# Variants of a minibinder against an ImmA/IrrE metallo-endopeptidase

The starting design is a helical minibinder of 83 residues, set against an ImmA/IrrE family metallo-endopeptidase from Actinomycetaceae.

Target: MTDLELIAALEREGVHVVFLPYPKPGAYWHEQRLIIVDARLSPRWQRCTLAHEAVHAWFGHDGPCEPAREAWVDEHAAGLLISEAEYRLAERIHGSDVHGIADELDVTDWIVEAYRRRLANVA

Starting design: MLERLIALGEEFFGEPDRYKEVMAEIRAALPQAEAEVARLEASGDDSEETRDEIVMLKTFIKAFKEMLKLPWSAEQIRRRVEQ

Computed backbone of the complex, before any changes:
């Protein structure tokens, strides 16, 4: 799913997305129905951050979340960004090299790690 | 101009007790930022650097206009940023 498709889906549900300087990679402000993504991040980091915050928005999370919920959010974000077919092809090419897989899929390392957890949880 | 908008965004979240004053500064800066976009577009400078600056300025202008419409409070900003 592309950034444009994700932003469009969020806007249809009344969630605004803005890119501004921000002290963290991103945030979802529930009362404002606003996702902020740090404008200074690379496009790859912005896309992964946007997916993470989109999960918070869709599930209505308000305020700081426990580490386990953050991990759960990352796993869902990884599912938005990576198809099983894409992942398997990248893994065939790069083996266990998380950096290689992340570069192949144009995502951050932490999304690949979350995707691997997602596969383990389903299996 | 781009540097000014970056500083304003950082100040809005970095100084929660001053967010109203920062919002007023943003509101004052927006027409000037729009004028800068117009100047750059009219310049005939077709370089990648100028195109990137135009895109970033437009991104910040749009974002700040949306932010100015939303309900903010110093307590909410402080709580979220410090956590």
């Amino acid at each position: 799913m592309t950034d444009l498709e994700l932003i469009a889906a969020l806007e249809r549900e009344g969630v605004h997305v803005v890119f501004l300087p921000y002290p963290k990679p991103g945030a979802y402000w529930h009362e404002q129905r606003l996702i902020i993504v740090d404008a200074r991040l690379s496009p790859r980091w912005q896309r992964c951050t946007l997916a993470h915050e989109a999960v918070h928005a869709w599930f209505g999370h308000d305020g700081p979340c426990e580490p386990a919920r953050e991990a759960w959010v990352d796993e869902h974000a990884a599912g938005l960004l990576i198809s099983e077919a894409e992942y398997r092809l990248a893994e065939r090419i790069h083996g266990s090299d998380v950096h290689g897989i992340a570069d192949e899929l144009d995502v951050t390392d932490w999304i690949v790690e979350a995707y691997r957890r997602r596969l383990a949880n389903v299996a | 101009m781009l540097e000014r908008l970056i500083a304003l965004g950082e100040e809005f979240f970095g100084e929660p007790d001053r967010y109203k004053e920062v919002m007023a500064e943003i509101r004052a800066a927006l027409p000037q930022a729009e004028a800068e976009v117009a100047r750059l577009e009219a310049s005939g400078d077709d370089s990648e650097e100028t195109r990137d600056e135009i895109v970033m300025l437009k991104t910040f202008i749009k974002a700040f206009k949306e932010m100015l419409k939303l309900p903010w409070s110093a307590e909410q900003i402080r709580r979220r940023v410090e956590q």

Binder helix 1 rests I6 and F13 on the target's P21–P23 loop, while helix 3 gathers F60, A63 and F64 around target L20. Farther along the binder, W72, Q76, I77 and R80 surround target W29.

All structures and outcomes here are computed predictions, untested by experiment. Each trial mutates the parent sequence, the best binder up to that point, and is compared with it.

## Trial 1: R80D and V81A

What do R80D and V81A do in the binder's tail?

Result: The score is about level, so the parent sequence stays. R80 hydrogen-bonds to target K24 and Y28; D80 instead hydrogen-bonds to target Y22 and forms a salt bridge with K24. V81 has little contact to lose, so gains and losses may cancel.

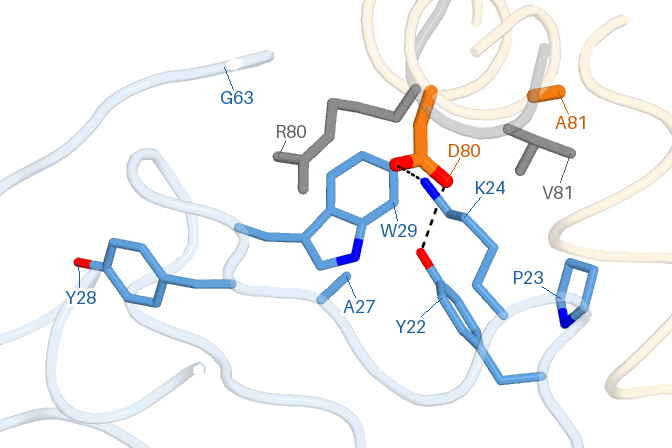
R80D and V81A near target Y22, K24 and W29, with old side chains gray, new ones orange and target residues blue. Throughout, dashed lines are the polar contacts of just the one model drawn; a bond that most other predictions lack is treated as absent in the text.

## Trial 2: F13L

How does F13L, in helix 1, fare?

Result: It is far inferior by the score. F13 nestles among target Y22, P23, W29 and I36, whereas the variant cannot be placed reliably. Leucine probably cannot reproduce the ring's broad, flat contact.

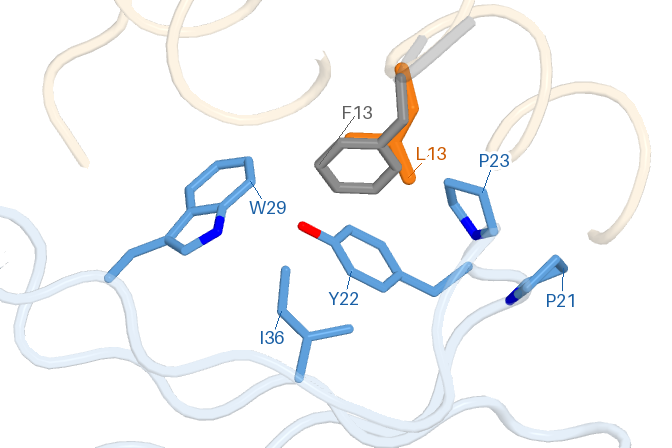
F13L beside target Y22, P23, W29 and I36.

## Trial 3: F13V

What about F13V at the same position?

Result: By the score, valine is far inferior too, and no dependable binding mode emerges. Being shorter still, it presumably cannot span the space between target Y22, W29 and I36. F13 stays.

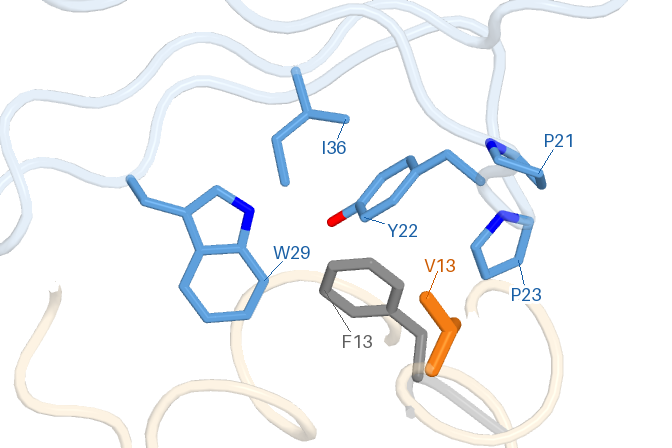
F13V laid onto the parent's pose, near target Y22, W29 and I36.

## Trial 4: A63M and F64I

What follows from A63M and F64I in helix 3?

Result: The pair is far inferior by the score. Both original residues lie against target L20, with A63 also meeting target V18, but the variant's placement is uncertain. Methionine may crowd that strand, or the lost ring may matter; this trial cannot separate them.

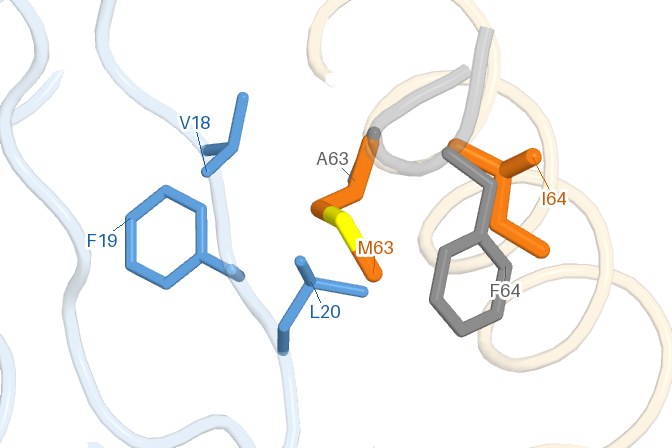
A63M and F64I laid onto the parent's pose, beside target V18, F19 and L20.

## Trial 5: I6V

Does I6V, in helix 1, make a difference?

Result: The score is essentially unchanged, and I6 stays. Both side chains touch target P21, suggesting that isoleucine's extra carbon contributes little.

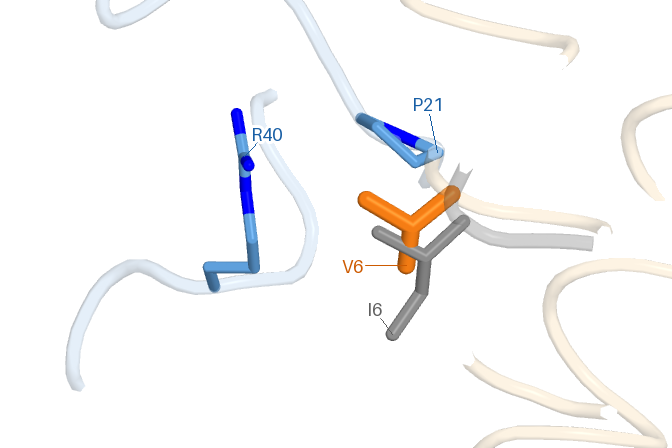
I6V with target P21 and R40.

## Trial 6: R80P

What does R80P do just beyond helix 4?

Result: The variant is far superior by the score and becomes the parent sequence. Proline gives up the hydrogen bonds to target K24 and Y28 and settles against target A27 and W29. Binder V81 now pairs backbone to backbone with target Y28 and touches H56, while the backbone of binder Q76 hydrogen-bonds to target W29. Proline's rigidity plausibly shapes the tail to fit this strand.

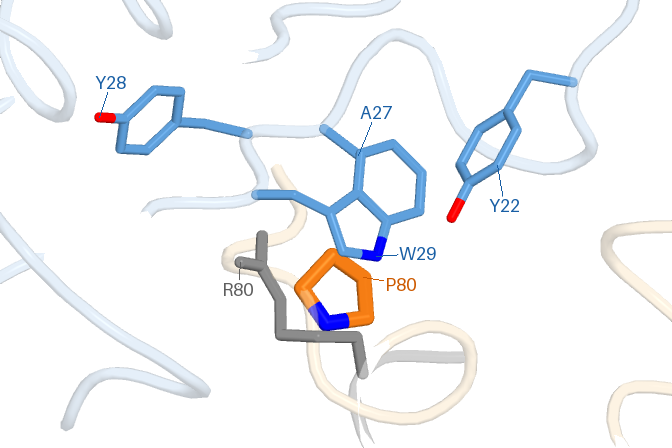
R80P near target A27, Y28 and W29, with the old binder laid onto the new pose.

## Trial 7: A63G and E75D

How do A63G in helix 3 and E75D in helix 4 fare together?

Result: They are superior by the score, and both carry forward. G63 only grazes target V18 and L20, where alanine packs, and position 75 has no lasting contact either way. Binder M56, F64 and E82 gain contacts with target A39, P21 and K24 respectively, the last a salt bridge. Losing a methyl group may let helix 3 settle closer, though neither mutation is tested alone.

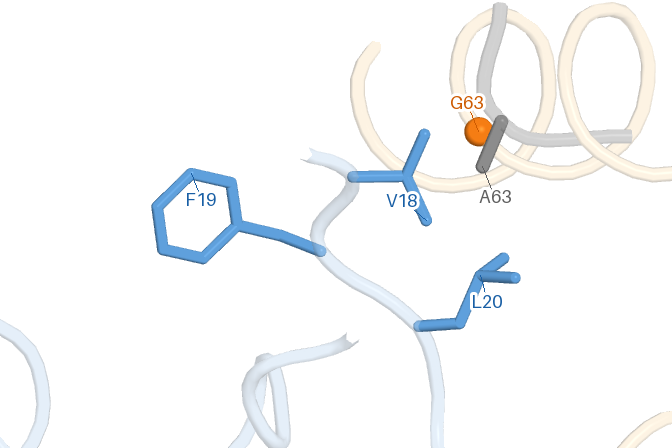
A63G facing target V18, F19 and L20.

## Trial 8: F60L

What is the effect of F60L in helix 3?

Result: Superior by the score, F60L joins the parent sequence. Leucine keeps contact with target L20 and P21 but not A39, and binder F64 leaves target P21. The smaller hydrophobic side chain may fit more comfortably, but the contacts alone do not explain the gain.

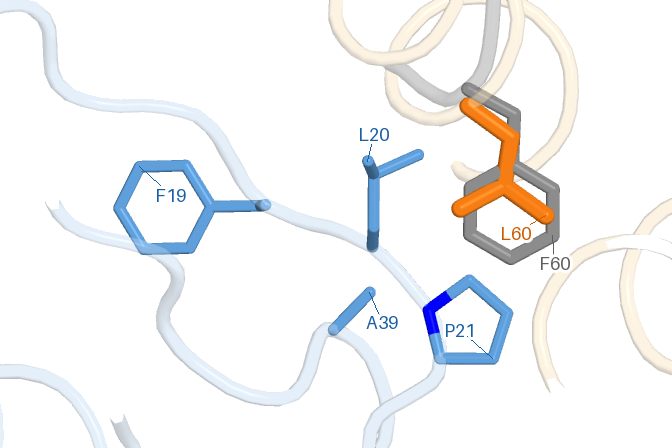
F60L among target L20, P21 and A39.

## Trial 9: G63L

How does helix 3 respond to G63L?

Result: The score rates it far inferior. Glycine skims target V18, F19 and L20, whereas leucine leaves the binder without a reliable position. Together with the earlier A63M variant, this suggests there is no room for bulk.

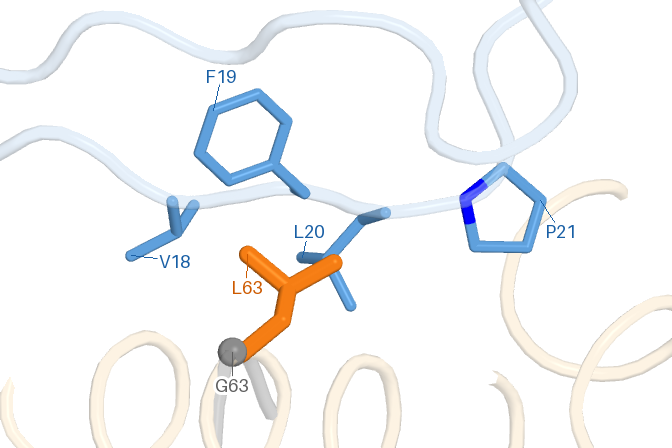
G63L laid onto the parent's pose, beside target V18, F19 and L20.

## Trial 10: G9S

What does G9S change in helix 1?

Result: The two designs score about alike, so G9 remains. Glycine only brushes target P21; serine presses against it and hydrogen-bonds to its backbone. The cost of stripping water from the hydroxyl may offset that bond.

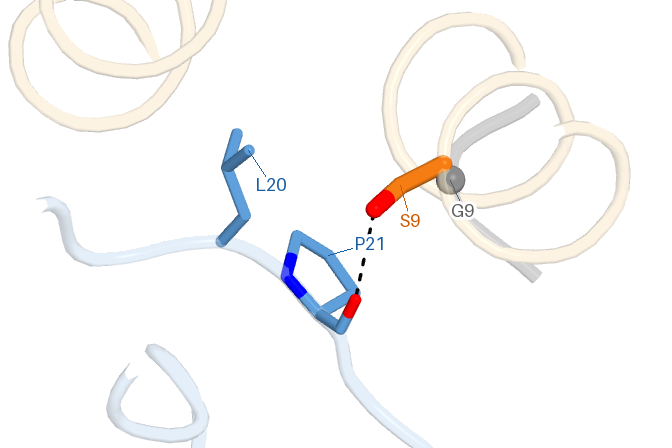
G9S next to target L20 and P21.

## Trial 11: F13H and P80A

What happens with F13H in helix 1 and P80A in the tail?

Result: This combination is far inferior by the score. The more polar H13 keeps target Y22 and W29 but trades I36 for P23. A80 loses target A27, and the backbone hydrogen bonds gained with proline disappear. Either mutation could be responsible, or both.

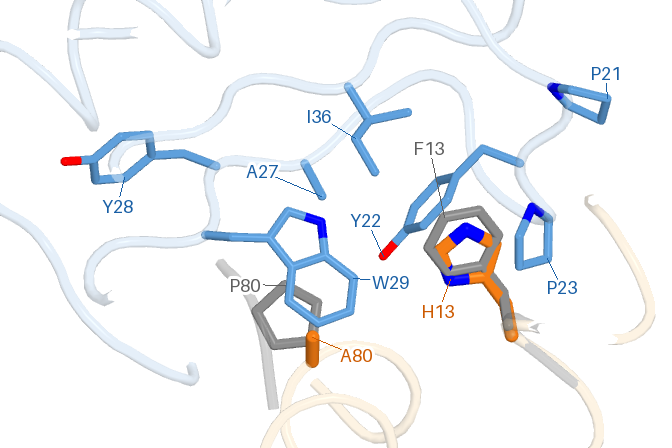
F13H and P80A with target Y22, A27, W29 and I36.

## Trial 12: Q76S

How does Q76S, in helix 4, compare?

Result: It roughly ties by the score, and Q76 is retained. Serine keeps the hydrogen bonds to target W29 and Q32 but loses E31, and binder Q83 loses its bond to target T49. Those lost bonds appear dispensable.

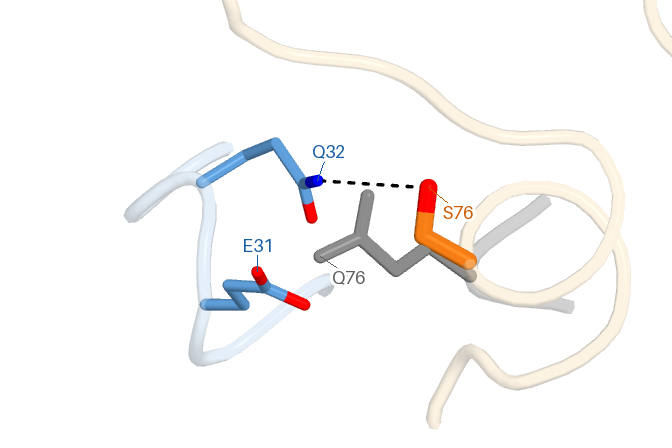
Q76S beside target E31 and Q32.

## Trial 13: L70F and P80R

What comes of L70F, in the loop after helix 3, combined with P80R?

Result: The variant is inferior by the score. F70 adds target H16, R80 exchanges target A27 for a salt bridge with E31, and binder F13 packs more widely. However, binder P71 and Q76 lose hydrogen bonds to target Q32, and Q76 also loses its bond to target W29. Removing proline is a plausible cause, given trial 6, but L70F may contribute.

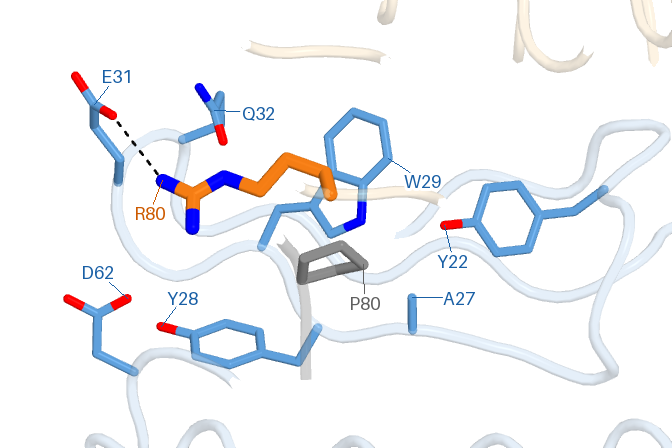
P80R near target A27, W29, E31 and Q32.

## Trial 14: W72N

What does W72N do in the loop before helix 4?

Result: By the score, it is inferior. Tryptophan covers target W29, Q32 and L34, while asparagine makes no persistent contact. Binder L70, P71 and Q76 also lose interactions, although F13 and M67 gain some. The large ring probably anchors this loop.

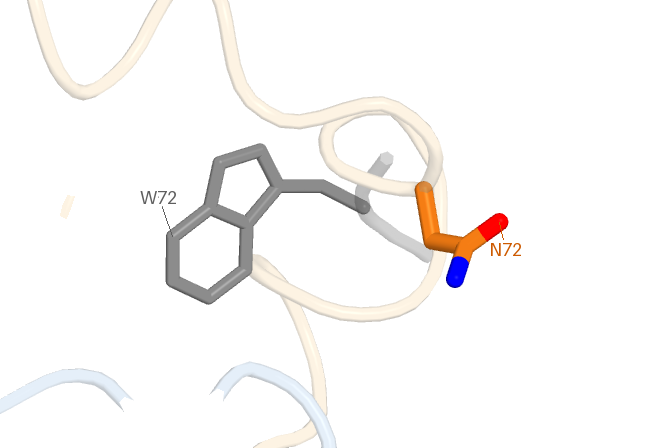
W72N, with the old binder laid onto the new pose.

## Trial 15: E10W

Where does E10W, in helix 1, rank?

Result: Tryptophan proves inferior by the score. It lies against target P23 and R40 but forfeits glutamate's salt bridge to that arginine. Charge pairing seems more useful here than added surface.

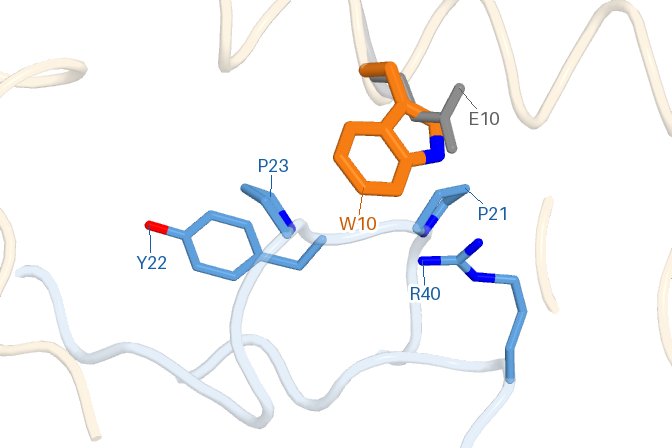
E10W beside target P23 and R40.

## Trial 16: E66F

What is the outcome of E66F in helix 3?

Result: The score hardly moves, and E66 stays. Glutamate touches target V18, and phenylalanine additionally reaches target H16 and L34. The contacts do not explain why this wider packing brings no benefit.

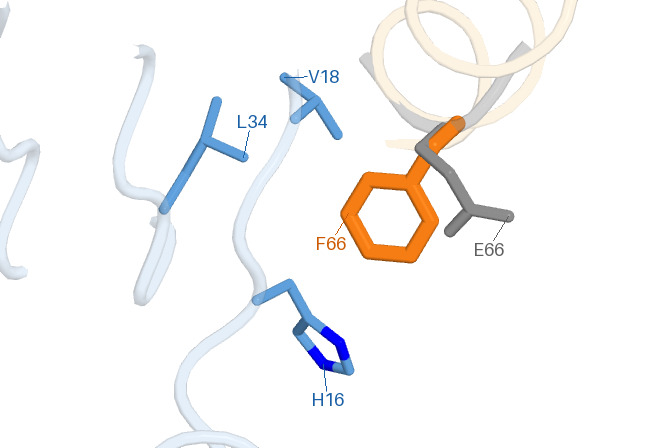
E66F with target H16, V18 and L34.

## Trial 17: V81Y and Q83K

How does the tail fare with V81Y and Q83K?

Result: The pair is inferior by the score. Backbone pairing with target Y28 and G26 survives, and Y81 adds hydrogen bonds to the backbone of target D62 and G63. K83 loses the bond to target T49 but gains one to E53 and a salt bridge with D74. Binder T59 leaves target F19, so the larger tail may shift the binder, though neither mutation can be singled out.

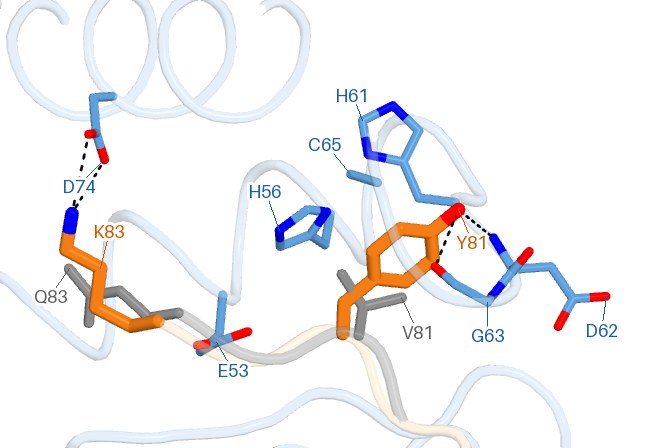
V81Y and Q83K near target E53, D62, G63 and D74.

## The design with F60L, A63G, E75D and R80P

The best design is the parent sequence from trial 8, far superior to the start by the score and with a confidently predicted interface.

Final design: MLERLIALGEEFFGEPDRYKEVMAEIRAALPQAEAEVARLEASGDDSEETRDEIVMLKTLIKGFKEMLKLPWSADQIRRPVEQ

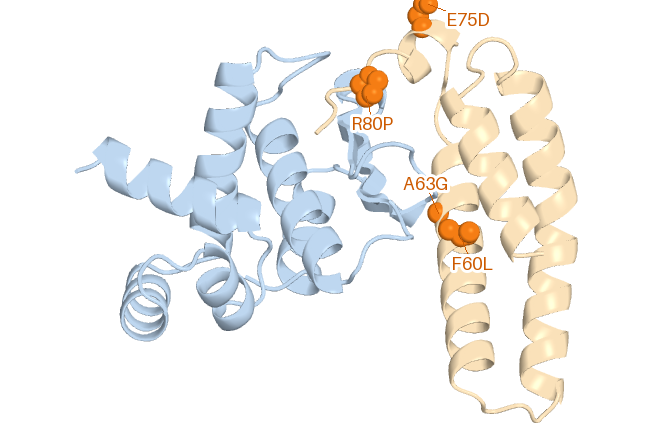
The final complex, with the target pale blue, the binder pale orange and side chains that differ from the start as orange spheres.

## What this target wants

Around the target's V18–P23 stretch, the predictions favor a binder with phenylalanine at 13, leucine at 60 and a very small residue at 63, plus glutamate at 10 facing target R40. Around target W29, they favor tryptophan at binder position 72 and proline at 80, with the tail's backbone pairing with target G26 and Y28.

Binder positions 6, 9, 66 and 76 tolerate the substitutions tried. For predicted binding, avoid smaller aliphatic residues at 13, bulk at 63, a small polar residue at 72 and tryptophan at 10. Enlarging 81 and 83 together is also disfavored, despite the extra contacts.